Nanobody design against a Bacillaceae thioredoxin domain-containing protein

A leucine on a loop, flanked by a proline and a cysteine, is the landmark of this site on the target, a thioredoxin domain-containing protein from Bacillaceae. All structures and binding outcomes here are computed, not measured.

Target sequence: MKEITRSNWDSVIEQSLDKPYFLYLETPLCGTCKMGKKMLEVAVETIRVQKDENIAVGVSNINEMPELASKYGVTSVPCLLILSRGIVMNRIYALQSAGNIYQLMLKSVEKG

Starting nanobody: EVQLVESGGGLVQPGGSLRLSCAASGFVSSLKIRGWFRQAPGQEREFVALIDADDGDADYEDSAKGRFTISRDNAKNTVYLQMNSLKPEDTGVYFCAADPSYSVVYTQYRYWGQGTQVTVSS

Co-folded model of the target and the binder:
């Protein structure tokens, strides 16, 4: 999954214009972030295999991009943001499982 | 309830060193994450370093890597920031902070110190 920093942030906005962009917010010292990231990776790969499609997804360390917390109303990590046209459509804090993430992503992509 | 007090700030020349201390009092055993943040005039507060209070794992912002070291002394309930090779861009007010949760974004951390001034100037 692509690491998102200030240097490539514009690509997140650009990719969110045509399809949902999934932005995973984490910190390095957060154990639940590490677990959620693994579940996200599984879900993304499953959709790629089943749909032959690359999900627009990135990962950002919120400590290095704190402006995302205020901009998108994020209070805790991990947080999966669903962005469309640069606007937050959903904030998911409870990822639960790779299966739940898969269903969420599939539904978001089908809705377009 | 936890209280944090910083010390060790001052005026130093470029290339110099300072060691900041953050003493914690109260219900310190509840803290899971501790660290340092800095704020230059007219800028937002930015992340410098964090340490896991239980296992000592640390994370640093990119410009601090190799120059700064965060450490802890659990017997003294104190976290330190050793700052070496200081540069003018390191100037600012340094705050220590702590939270009982690893999952909170730092802008929502529960406990903050009052700050200590670090000035790097020739």
């Amino acid at each position: 999954m692509k690491e998102i920093t200030r240097s490539n942030w514009d690509s997140v906005i650009e990719q969110s214009l045509d399809k949902p962009y999934f932005l995973y917010l984490e910190t390095p010292l957060c154990g639940t972030c590490k677990m959620g990231k693994k579940m996200l990776e599984v879900a993304v790969e499953t959709i790629r295999v089943q749909k032959d499609e690359n999900i627009a997804v990135g990962v950002s360390n919120i400590n290095e991009m704190p402006e995302l917390a205020s901009k998108y109303g994020v209070t805790s990590v991990p947080c999966l943001l669903i962005l469309s046209r640069g606007i937050v459509m959903n904030r998911i804090y409870a990822l639960q499982s790779a299966g739940n993430i898969y269903q969420l992503m599939l539904k978001s992509v089908e809705k377009g | 309830e936890v209280q944090l007090v910083e010390s060790g700030g001052g005026l130093v020349q470029p290339g110099g060193s300072l060691r900041l201390s953050c003493a914690a009092s109260g219900f310190v055993s509840s803290l899971k994450i501790r660290g340092w943040f800095r704020q230059a005039p007219g800028q937002e507060r930015e992340f410098v370093a964090l340490i896991d209070a239980d296992d000592g794992d640390a994370d640093y912002e990119d410009s601090a890597k190799g120059r700064f070291t965060i450490s802890r002394d659990n017997a003294k309930n104190t976290v330190y920031l050793q700052m070496n090779s200081l540069k003018p861009e390191d100037t600012g007010v340094y705050f220590c902070a702590a939270d009982p949760s690893y999952s909170v974004v730092y802008t929502q951390y529960r406990y903050w110190g009052q700050g200590t001034q670090v000035t790097v100037s020739s």

Numbering runs sequentially along each chain and follows no antibody scheme. The leucine is target Leu29, initially met by binder Ile33, Asp57 and Asp59. The binder's CDR3 loop lies against target Ile62, Asn63, Pro66 and the stretch from Thr75 to Val77. Each trial is made on, and compared with, the best design so far, called the template.

Trial 1. The change is tryptophan in place of binder Tyr106, which rests on target Asn63 and Pro66. After this change, the binder is predicted to bind tighter, and it becomes the template. Trp106 keeps both contacts and adds a hydrogen bond to the Asn63 backbone, a plausible source of the gain. Binder Tyr102 now meets target Cys30, while binder Val105 reaches target Ala69 but loses its backbone hydrogen bond with target Thr75.

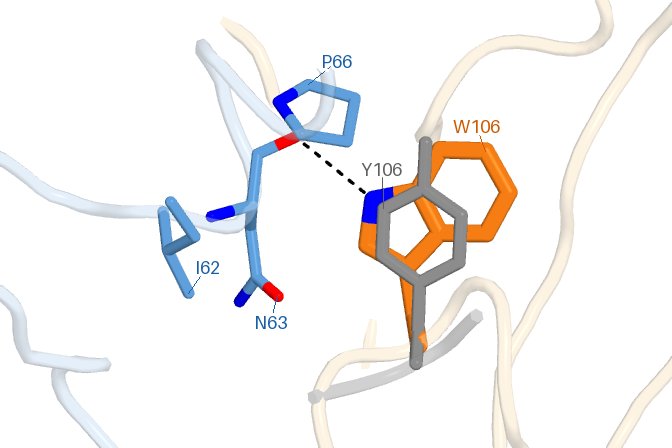
Tryptophan (orange) in place of binder Tyr106 (gray), with target Ile62, Asn63 and Pro66 in blue. Dashes in these pictures mark polar contacts in a single prediction; a bond that most other predictions lack is treated as absent in the text.

Trial 2. The binder takes glutamine in place of Ser103, which hydrogen-bonds to the backbone of target Val77, and threonine in place of Val104, which has no stable contact. In the predictions, the pair appears to boost binding, and both are carried forward. Gln103 preserves the hydrogen bonds and also packs against Val77, while Thr104 finds no regular partner and binder Tyr102 loses its packing on target Cys30. The added packing may help, but the two changes cannot be credited separately.

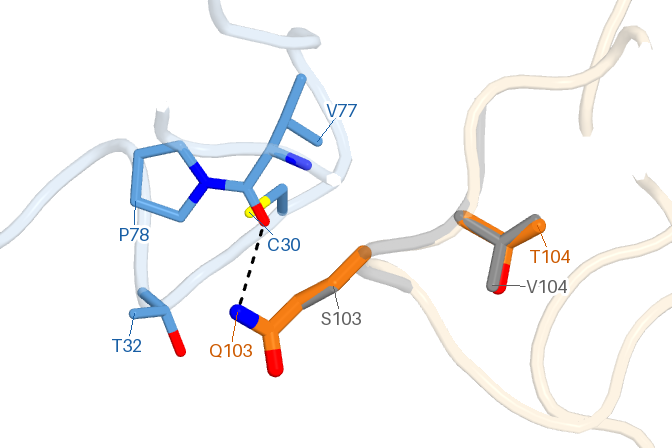
Glutamine and threonine in place of binder Ser103 and Val104, with target Cys30, Thr32, Val77 and Pro78.

Trial 3. Asparagine goes in place of binder Gln103, the partner of target Val77. When it is introduced, the predicted complex is about as tight, so the template stays. Asn103 retains the hydrogen bonds to Val77, loses the packing and bonds to target Thr32, apparently an even trade.

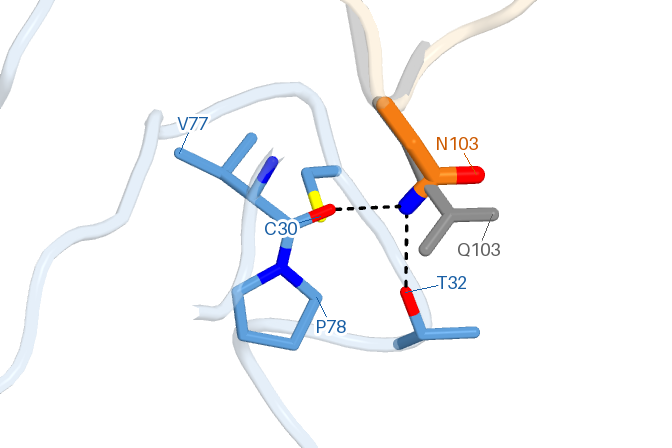
Asparagine in place of binder Gln103, near target Thr32 and Val77.

Trial 4. In CDR2, threonine goes in place of Asp57, which leans on target Leu29. After the change, the binder is expected to bind as before, and Asp57 stays. Thr57 also meets Leu29, suggesting that this contact needs no charge. Binder Val105 regains its backbone bond and packing with target Thr75, without evident benefit.

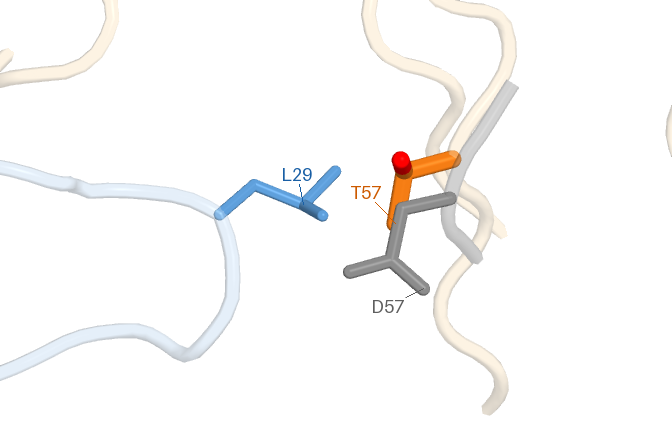
Threonine in place of binder Asp57, beside target Leu29.

Trial 5. The change is tyrosine in place of CDR2's Leu50, which only grazes target Leu29 and Asn63. In the predictions, it appears to compromise binding severely and is dropped. No reliable pose emerges, so crowding by the larger ring is only a guess.

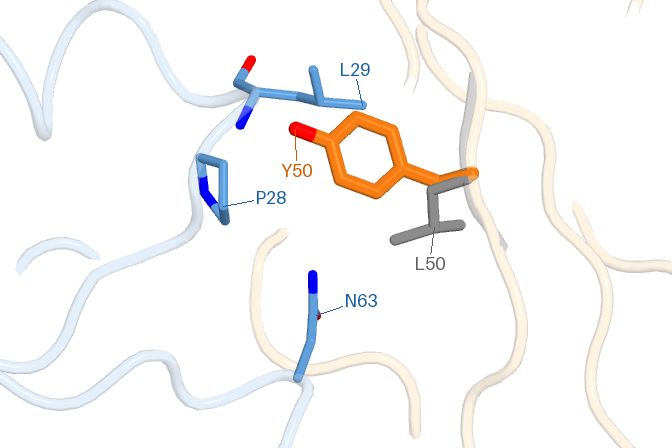
Tyrosine in place of binder Leu50, overlaid on the template's pose with target Pro28, Leu29 and Asn63.

Trial 6. Isoleucine goes in place of the same lightly engaged binder Leu50. With it, the modelled complex is weaker, and leucine stays. Ile50 does pack against target Leu29, so the contacts do not explain the loss. Branching nearer the backbone may fit this position poorly.

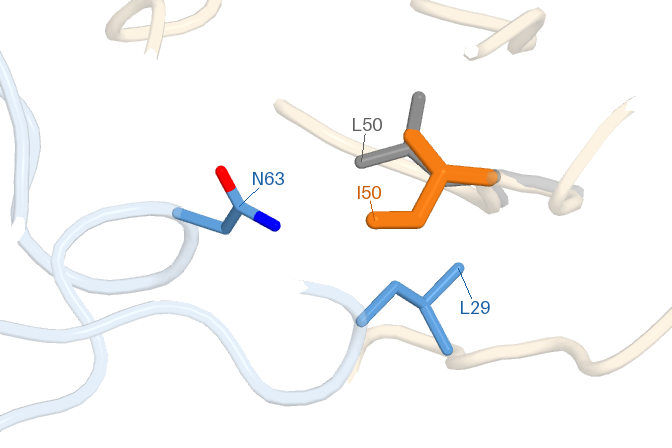
Isoleucine in place of binder Leu50, with target Leu29 and Asn63.

Trial 7. Phenylalanine goes in place of binder Val105, which currently sits against target Ala69 and Ser76. After this change, the binder is predicted to bind far more loosely, and valine is retained. The ring touches target Ile62, Pro66 and Ala69 but leaves Ser76. Its bulk may shift CDR3 away from that target loop.

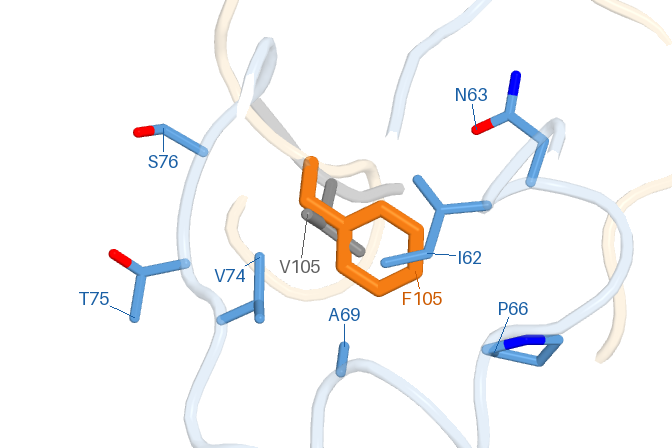
Phenylalanine in place of binder Val105, among target Ile62, Pro66, Ala69 and Ser76.

Trial 8. The change is valine in place of binder Asp57, the neighbour of target Leu29. In the models it appears neutral and is not kept. Val57 makes the same contact, so extra hydrophobicity seems to buy nothing here.

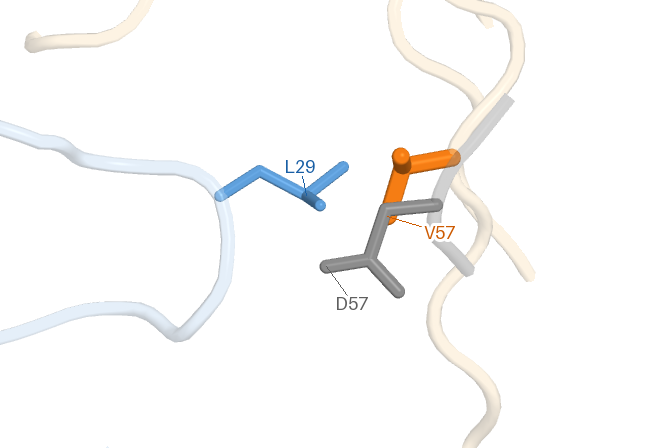
Valine in place of binder Asp57, beside target Leu29.

Trial 9. In CDR3, leucine goes in place of Tyr102, which brushes target Thr27, Leu29, Cys30 and Val77. When it is introduced, the predicted complex is tighter, making this the template. Leu102 touches those residues just as lightly. However, binder Val105 gains packing on target Val74 and Thr75 and the backbone bond with Thr75, while binder Ile33 leaves target Leu29. The benefit may be indirect, with a smaller side chain letting the loop settle.

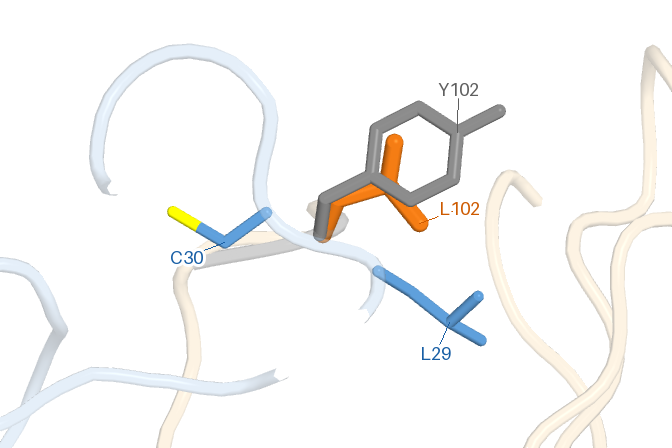
Leucine in place of binder Tyr102, near target Leu29 and Cys30.

Trial 10. Arginine goes in place of binder Asp57, reversing the charge next to target Leu29. After the change, predicted binding is much the same, and the template stands. Arg57 packs against Leu29 and hydrogen-bonds to its backbone, a gain perhaps offset by the cost of ordering a long side chain.

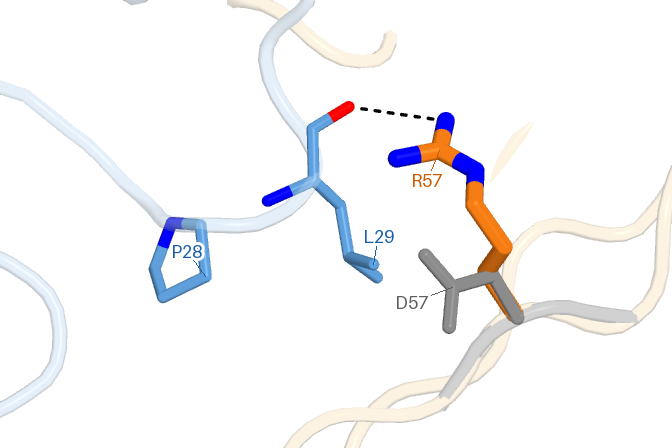
Arginine in place of binder Asp57, with target Pro28 and Leu29.

Trial 11. The change is isoleucine in place of binder Leu102, which skims target Thr27, Leu29, Cys30 and Val77. The computed effect appears neutral, and leucine stays. Ile102 sits more firmly on Leu29, which suggests that direct packing from this position matters little.

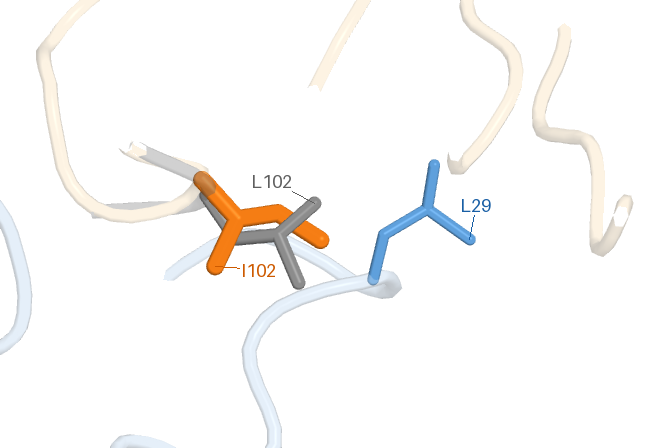
Isoleucine in place of binder Leu102, beside target Leu29.

Trial 12. The binder takes threonine in place of Ala58 in CDR2 and proline in place of Leu102, both in faint contact with target Leu29. With both introduced, the modelled complex is weaker, and neither is kept. Their contacts remain faint, and binder Ile33 returns to Leu29, which leaves the loss unexplained. Proline may strain CDR3, but threonine could also be responsible.

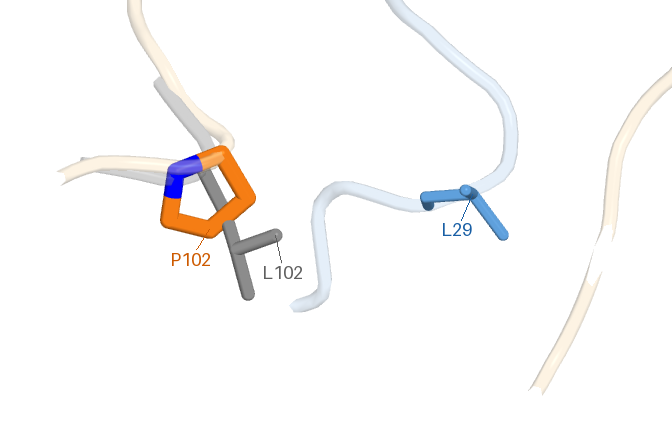
Proline in place of binder Leu102, beside target Leu29.

Trial 13. Leucine goes in place of binder Thr104, at the fringe of target Thr75 and Ser76. After this change, the binder is expected to bind more loosely, so threonine stays. Leu104 only grazes Thr75, and binder Val105 trades target Val74 and Ser76 for Ala69. A beta-branched residue such as threonine or the original valine may better support the extended backbone that positions Val105.

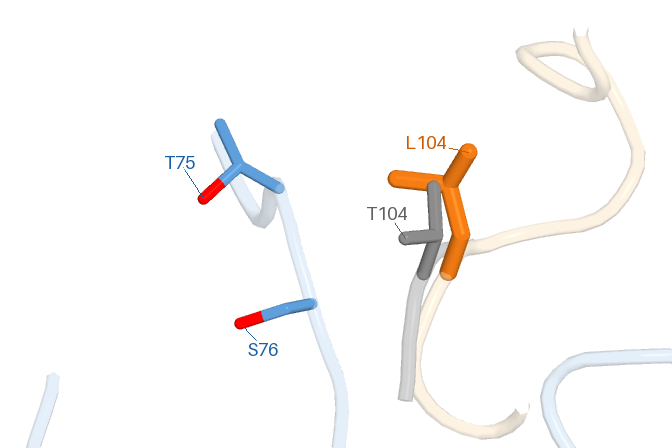
Leucine in place of binder Thr104, with target Thr75 and Ser76.

Trial 14. Glutamine goes in place of CDR2's Asp59, which lies against target Pro28 and Leu29, and glutamate in place of binder Thr104, near target Thr75 and Ser76. In the predictions, the pair appears to compromise binding greatly and is discarded. There is no dependable pose, and the damage could come from either change or both.

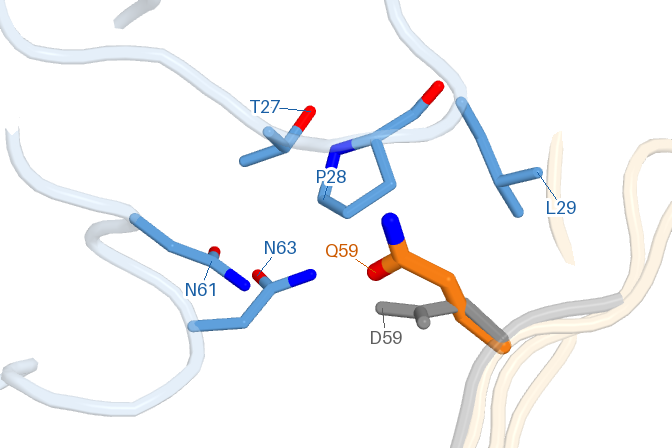
Glutamine in place of binder Asp59, overlaid on the template's pose near target Pro28, Leu29, Asn61 and Asn63.

Trial 15. The binder takes leucine in place of Val105, which contacts target Ile62 and Val74 through Ser76, and tyrosine in place of Trp106, which covers target Asn63 and Pro66. When both are introduced, the predicted complex is weaker, and the template stays. Leu105 loses the Val74 contact and the backbone bond with Thr75, while Tyr106 keeps its packing but lacks the bond to Asn63. Trial 1 suggests that tyrosine contributes to the loss, leaving leucine's share uncertain.

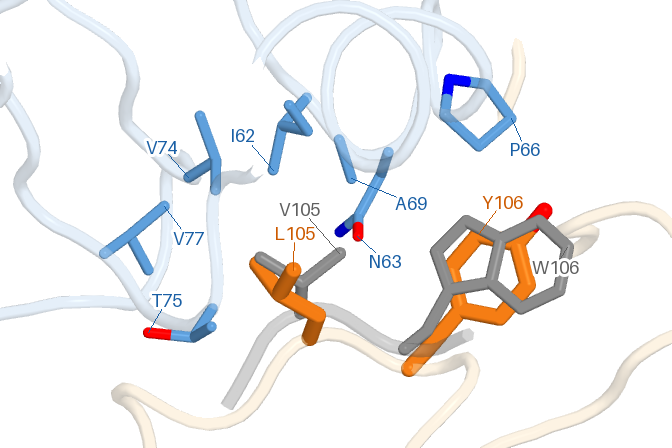
Leucine and tyrosine in place of binder Val105 and Trp106, with target Ile62, Asn63, Pro66, Val74 and Thr75.

Trial 16. Arginine goes in place of binder Val105, between target Ile62 and the Thr75 loop, again with tyrosine in place of binder Trp106, over target Asn63 and Pro66. After these changes, the binder is predicted to bind far more loosely, and neither is kept. The complex cannot be modelled with confidence. Only arginine distinguishes this variant from the previous one, so the deeper loss probably reflects a long, charged side chain meeting a small, largely nonpolar patch.

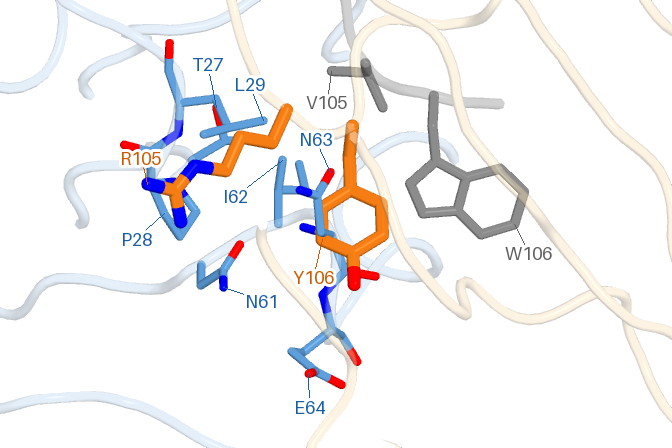
Arginine and tyrosine in place of binder Val105 and Trp106, overlaid on the template's pose near target Asn61, Ile62, Asn63 and Glu64.

The best design overall comes from trial 9 and carries Leu102, Gln103, Thr104 and Trp106. Its interface is confidently modelled, and it is predicted to bind far better than the starting nanobody.

Final sequence: EVQLVESGGGLVQPGGSLRLSCAASGFVSSLKIRGWFRQAPGQEREFVALIDADDGDADYEDSAKGRFTISRDNAKNTVYLQMNSLKPEDTGVYFCAADPSLQTVWTQYRYWGQGTQVTVSS

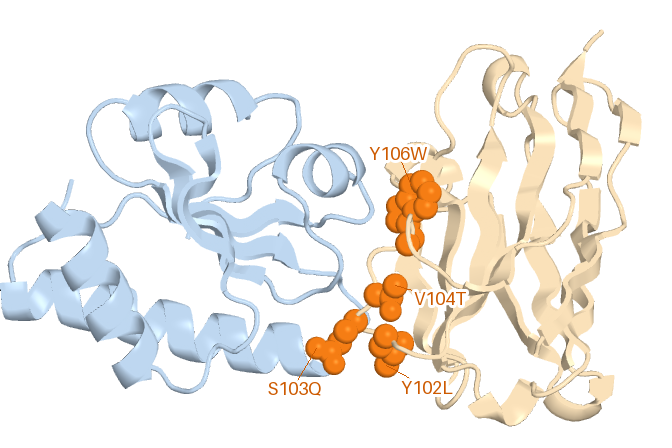
The final complex, with the target in pale blue, the binder in pale orange and the side chains that differ from the start as orange spheres.

The predictions favor a CDR3 that hydrogen-bonds to the target's backbone and packs closely around those bonds. Binder Gln103 does this at target Val77, and also bonds to target Thr32 in the final model, with asparagine serving about equally well. Binder position 105 favors a compact valine against target Ile62 and Val74 through Ser76, and position 106 favors tryptophan at target Asn63 and Pro66. Leucine or isoleucine at binder position 102 and threonine at 104 appear to support this arrangement.

Around target Leu29, the models favor keeping binder Leu50, while position 57 accepts acidic, polar, nonpolar and basic side chains alike. Binder Asp59 is prudent to keep, though it is never changed alone. In the framework, Phe47 rests on target Asn63 and Glu64, and binder Glu61 and Asp62 sit near the like charge of Glu64, a possible repulsion that remains untested. The predictions argue against tyrosine or isoleucine at binder position 50, leucine at 104, and phenylalanine or arginine at 105, as well as the pairings of Thr58 with Pro102 and Gln59 with Glu104.